Designing a minibinder for a DNA-deoxyinosine glycosylase

The target, a DNA-deoxyinosine glycosylase from Pseudoxanthomonas, has this sequence: MEEVLTGLPPVVASDCRVLILGSMPGAASIQASRYYAHPRNRFWPLMAALADVPEEASYGERLVALQRGGIGLWDVIGECRRAGSLDSAIVRGSERANALVPLIVSLGQLRVIAFNGATAASLFRRHVEPHLPELRQPVQRIALPSTSPAHAAMGLEALREAWSVLAPWREGSAHGGTGLRAQA

The starting binder, 89 residues long, is: MKEKLKKLLDLIEEALPGSKIHLAIDKEGVAIEVKIEEEKDPGTLEILVDPPPIGPLEVKAIGVDIDAESAEKIAKAAEELYEEFEKEQ

In silico complex, binder last:
């Protein structure tokens, strides 16, 4: 018996400068209806330093702090089907991308789309990029190592260094990155 | 513990031949990342086993060709590995 899995709604303000996209939320996040809810996920520890998000803040306070810093959240895949009880039983080819094209077009201050993990970047290139029109402003794509606890090859400090490339654009600089090369 | 680890790795290789596997196990649990295809369509199978109260198991498969039975066998082997790890602590 196949069931539809639905991801999380976007958390994006109209003045978003950095849009962070994962592939699809894990079971803990879907169950809690909260981004990066697995206790071992390194996303929120990274946001404490990178985006001035207090580690002790409530989830709601975390979202407010991100949005004040010009950061928005979503995932590339918004819907898929599964057979059985495990998320791992996803019916291949059932993945449906979120409506990222209209969102991205609506974000007039957007400067960066950052991918939380290589899989998110690949899915975006396959499902979203072909439908994305020429934007009025340049938008850089930056693929970042996954914050998932399953990505154990990379510890918190290595992740912090890699994710630090986002800091210039979060601060609202017109020169975001100042010539730093993006990885896509 | 050596036999449990071999069982886990054999199941992964059978289900996802040629994959790259990163495994970490400590007091906080088991974390497994199985990666497929570096250059075309990277896909991942992620398995997390956590001690209570968090919950025993999280499995996430995106962009990999694996059926439910194989994923369940791998997840169960990861749980058994963690249980043996805990007994030896």

The target site consists largely of loops, including Ser23 to Gly26, His38 to Arg40 and Ser148 to Ala153, along with a strand around Arg92 and a helix around Ser122. The binder faces it mainly with its strands and their connecting loops. All structures and outcomes here are computed predictions, not experimental measurements. Each step edits the incumbent, the best design so far, and is judged against it.

Problem 1. Is A31H predicted to give the target a stronger partner than the incumbent?

Solution. No, a weaker one. Ala31, in the binder's second strand, only grazes target Arg40, Pro149, Ala150 and Ala152. Histidine hydrogen-bonds to Arg40, but binder Val30 loses its backbone bond to that arginine. The larger side chain may disturb the fit, despite new contacts from binder Glu28, Asp41 and Ile62.

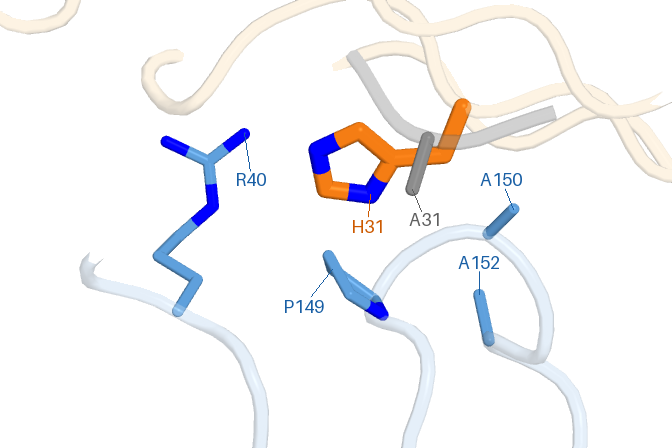
A31H is shown beside target Arg40, Pro149, Ala150 and Ala152, with the old side chain gray, the new one orange and target residues blue. In every panel, a dashed line is a polar contact in that particular model; some don't hold up in repeat predictions, and the text doesn't count them.

Problem 2. What is the predicted verdict on P42F, I54K and E58S together?

Solution. Neutral, so the incumbent stays. Loop residue Pro42 rests on target Ser122, whereas phenylalanine leans on Ala118 and bonds to Ser122 through the backbone. Lys54 gives up isoleucine's contact with target Pro39, and Ser58, in the fourth strand, loses glutamate's bonds to the backbone of target Ala27 and Ala28. Gains and losses may cancel.

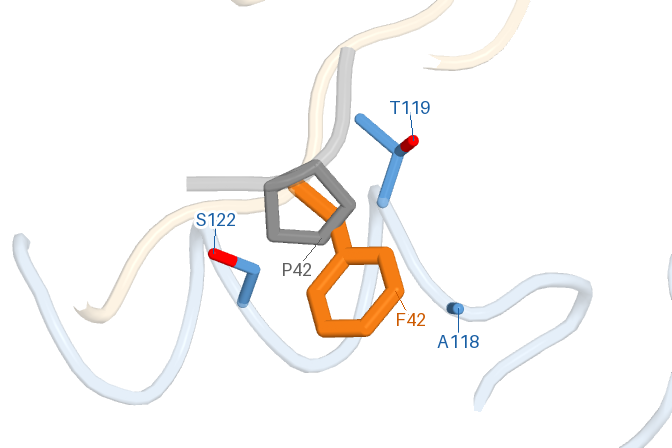
P42F is shown with target Ala118, Thr119 and Ser122.

Problem 3. True or false: the G43A, K60F, A61I variant is predicted to bind less tightly than the incumbent.

Solution. True, far less tightly, and the model cannot place it reliably. Binder Gly43 and Ala61 touch the target only lightly, but Lys60, in the fourth strand, hydrogen-bonds to target Ser23 and the Met24 backbone. Phenylalanine's ring cannot supply those bonds, though crowding from the other edits could also matter.

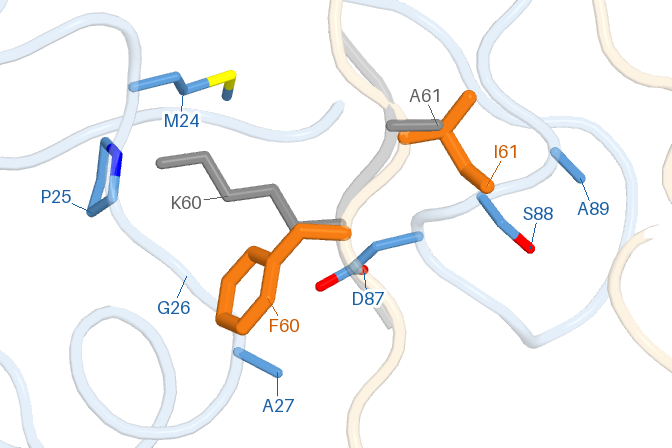
K60F and A61I are overlaid on the incumbent's pose, near target Met24 to Ala27 and Asp87 to Ala89.

Problem 4. For the L48A, E58I, A71V variant, in which direction does predicted binding move?

Solution. Sharply downward, with no dependable bound arrangement. Leu48, in the third strand, nestles against target His38, Pro149 and Ala150, a space alanine probably underfills. Ile58 lacks glutamate's hydrogen-bonding group, while helix residue Ala71 starts with only a faint contact to target Ser88. No single edit can be blamed.

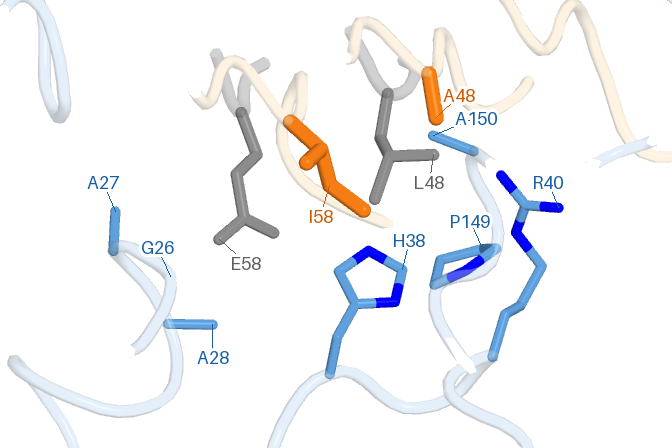
E58I and L48A are shown with target Ala27, Ala28, His38, Pro149 and Ala150.

Problem 5. Does the model expect L57A to make a stronger partner for the target?

Solution. Yes, a stronger one, and L57A joins the incumbent. Leu57, in the fourth strand, merely brushes target Leu86, and alanine makes no lasting contact. Binder Glu28 gains a backbone bond to target Arg40, while Ile54 leaves target Pro39. Trimming the side chain may let the strand settle, but the contacts offer no clear explanation.

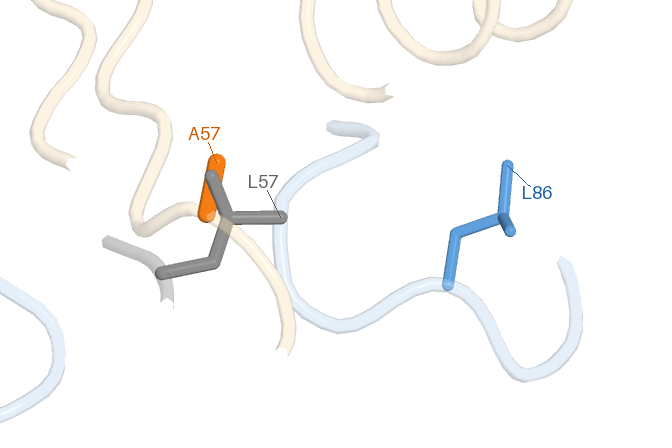
L57A is shown with target Leu86.

Problem 6. What is the computed verdict on A71L?

Solution. Detrimental. In the binder's second helix, Ala71 has no consistent partner, and leucine reaches target Ala89. Binder Ile54 regains target Pro39, but Glu28 and Val49 lose their backbone bonds to target Arg40. In this setting, the added nonpolar contact seems not to repay those losses.

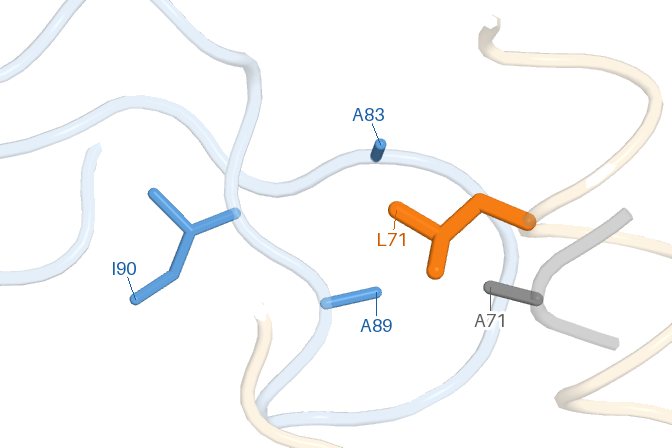
A71L is shown with target Ala83, Ala89 and Ile90.

Problem 7. True or false: the E33Q, K60D, I62E variant is expected to bind less tightly than the incumbent.

Solution. True, by a wide margin, and its position on the target is uncertain. Second-strand Glu33 normally bonds to target His151, Lys60 bonds to target Ser23 and Met24, and Ile62 lies against target Met24 and Thr119. Aspartate shortens position 60 and reverses its charge, and glutamate puts a charge where nonpolar packing was. Either could be costly, and the milder E33Q is not tested separately.

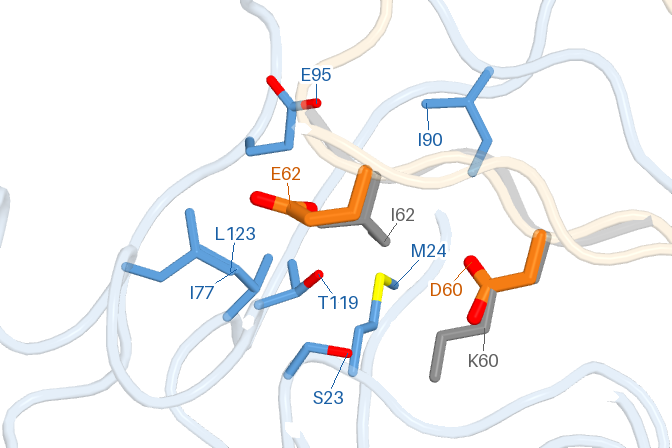
I62E and K60D are overlaid on the incumbent's pose, with target Ser23, Met24, Ile77, Thr119 and Leu123.

Problem 8. For the E58R variant, indicate the direction of any change in modelled binding.

Solution. Downward: it deteriorates. Binder Glu58 sits against target Ala27 and bonds to the Ala28 backbone, whereas arginine only skims Ala28 and His38. A carboxylate can accept a backbone hydrogen bond and arginine's side chain cannot. That may contribute, although serine loses this bond too in the neutral combination of step 2.

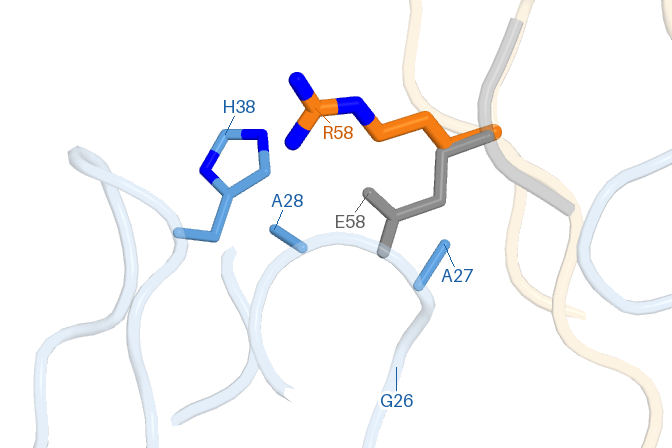
E58R is shown with target Gly26, Ala27, Ala28 and His38.

Problem 9. Would V64I give the target a stronger partner, according to the prediction?

Solution. No, a weaker one. Val64, in the loop after the fourth strand, lightly touches target Arg92, and isoleucine holds no stable contact. So small a difference does not explain the decline.

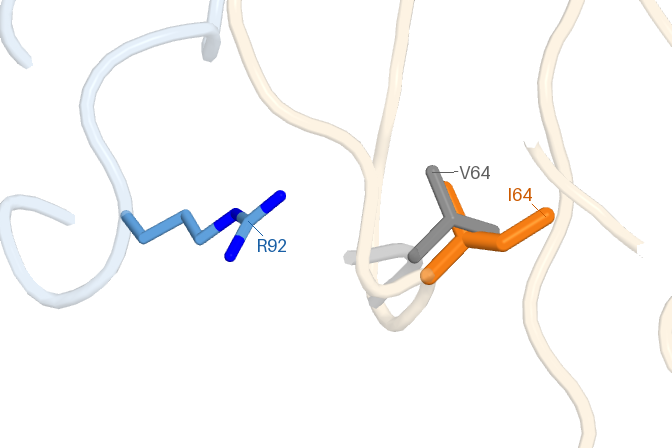
V64I is shown with target Arg92.

Problem 10. What verdict does the model give on L9I, P56I and A71L together?

Solution. Beneficial, and all three are carried forward. Position 9, in the first helix, stays off the interface. In the fourth strand, Ile56 meets target His38 and Pro39, which proline did not engage. Leu71 now lies against target Ile90 and Arg92. Binder Asp41 gains bonds to target Ser122 and Arg125, although the Glu28 and Val49 backbone bonds to target Arg40 disappear again. Since A71L alone fares worse, the gain appears to need at least one of its companions.

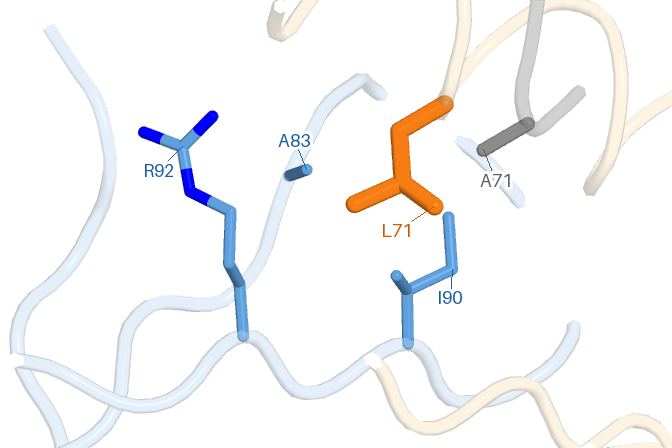
A71L is shown with target Ala83, Ile90 and Arg92.

Problem 11. True or false: the G43P, K60E, I62E variant has weaker predicted binding than the incumbent.

Solution. True, much weaker, and no trustworthy complex emerges. Binder Lys60 still bonds to target Ser23 and Met24, and Ile62 now sits among target Ser23, Met24, Ile77, Thr119 and Leu123. Glutamates probably suit neither the lysine's donor role nor this largely nonpolar pocket. Proline may also strain the loop at position 43.

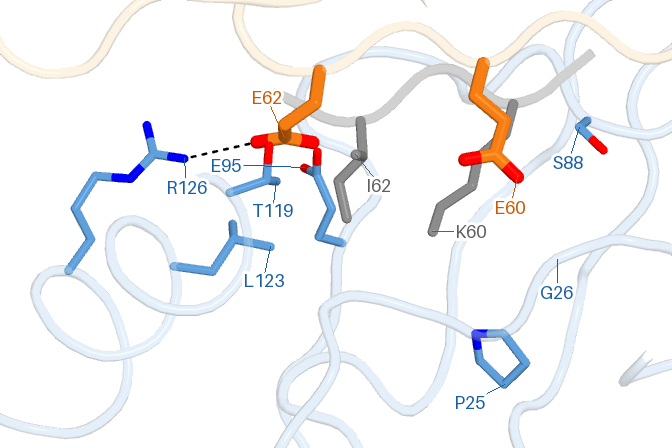
I62E and K60E are shown with target Pro25, Gly26, Thr119 and Leu123.

Problem 12. Which way does predicted binding go with E28L, I66F and E72Y?

Solution. Steeply downward. Loop residue Leu28 keeps glutamate's contact with target Arg40 but lacks its complementary charge. Phe66 loses the loop's backbone bond to target Arg92, and Tyr72, in the second helix, leaves target Gly84. Binder Lys40, Asp41 and Pro42 also shed contacts with the target helix, suggesting a disturbance well beyond the edited positions.

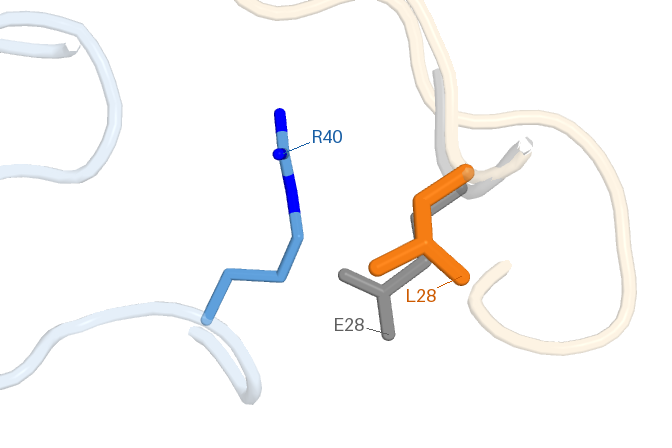
E28L is shown with target Arg40.

Problem 13. Are T44V, D65N and F85L together predicted to make a stronger partner for the target?

Solution. Yes, and all three enter the incumbent. Third-strand position 44 just brushes target Thr119 before and after, while loop position 65 and helix position 85 hold no regular target contact. Elsewhere, binder Glu79 gains hydrogen bonds to target Ser88 and Glu58 reaches target Ala89, though Asp41 loses its salt bridge to target Arg125. The benefit is probably indirect and cannot be assigned to one edit.

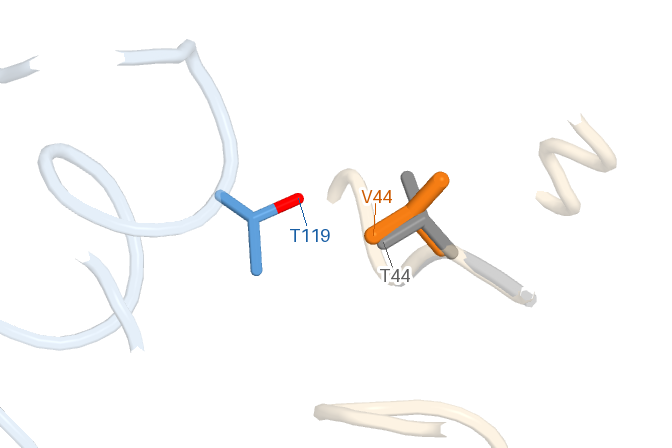
T44V is shown with target Thr119.

Problem 14. What is the predicted verdict on V59P?

Solution. Strongly detrimental. Val59, in the fourth strand, pairs backbone to backbone with target Ala89 and Val91 and rests against Ile90. Proline retains none of this, touching target Ser88 instead. The binder shifts, and its His22, Asp26 and Glu28 lose contacts. Proline has no backbone NH to donate, so it likely breaks the strand pairing.

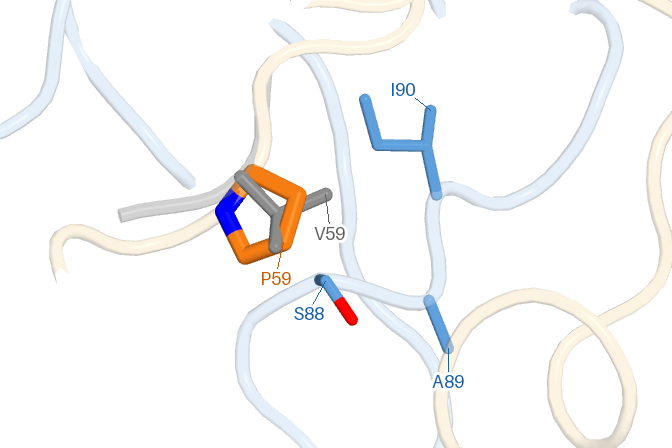
V59P is shown with target Ser88, Ala89 and Ile90.

Problem 15. True or false: the P42F, I56P, A57L variant is computed to bind less tightly than the incumbent.

Solution. True, far less tightly. Phe42 keeps proline's contacts with target Ala118 and Ser122, and its backbone bond moves from Thr119 to Ser122. Pro56 trades target His38 and Pro39 for Ala28 and Gln31, and Leu57 grazes target Ala27. Binder Ile54 loses target Pro39 and Glu58 loses its bond to target Ala28, despite new salt bridges elsewhere. Reverting positions 56 and 57 to their starting residues is a plausible cause, though P42F is not isolated.

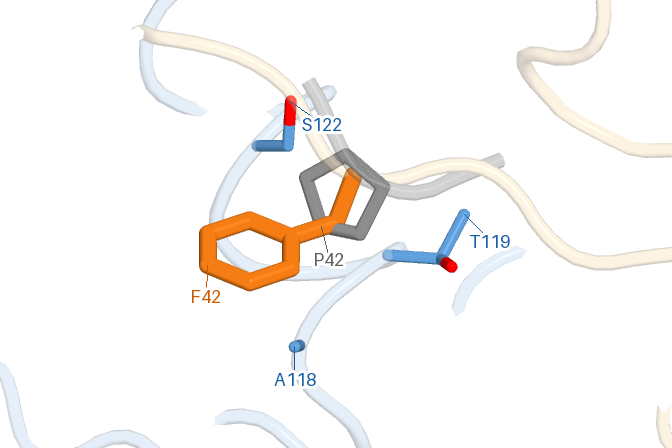
P42F is shown with target Ala118, Thr119 and Ser122.

The best design comes from step 13 and carries L9I, T44V, P56I, L57A, D65N, A71L and F85L. It is predicted to bind far better than the start, with a confidently modelled interface.

Its sequence is: MKEKLKKLIDLIEEALPGSKIHLAIDKEGVAIEVKIEEEKDPGVLEILVDPPPIGIAEVKAIGVNIDAESLEKIAKAAEELYEELEKEQ

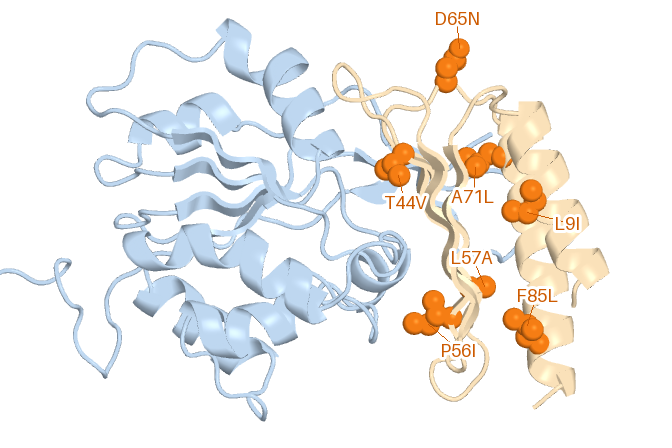
The whole final complex is shown with the target pale blue, the binder pale orange and the side chains that differ from the start as orange spheres.

The predictions favor a binder whose fourth strand pairs with the target, Val59 with target Ala89 and Val91, and Ala61 with target Val91 and Gly93. Along that strand they favor nonpolar Ile56 against target His38 and Pro39, a small residue at 57, and glutamate at 58 for the target Ala28 backbone. They also point to a long donor, Lys60, for target Ser23 and Met24, and nonpolar Ile62 near target Ile77 and Leu123, though these two are changed only in combinations.

Around this core, the modelled interface uses binder Leu48 against target Pro149 and Ala150, and Glu33 and Glu46 for hydrogen bonds to target His151 and Ser148. Acidic Asp26 and Asp50 pair with target Arg40, and Asp41 with target Arg126. Binder Glu79 bonds to target Ser88, while Leu71 covers target Ile90 and is favored only alongside other edits.

The predictions argue against proline at binder position 59, histidine at 31, arginine at 58 and isoleucine at 64. Less specifically, they disfavor combinations that replace Lys60, put a charge at 62, shrink Leu48 or add aromatic rings at 66 and 72.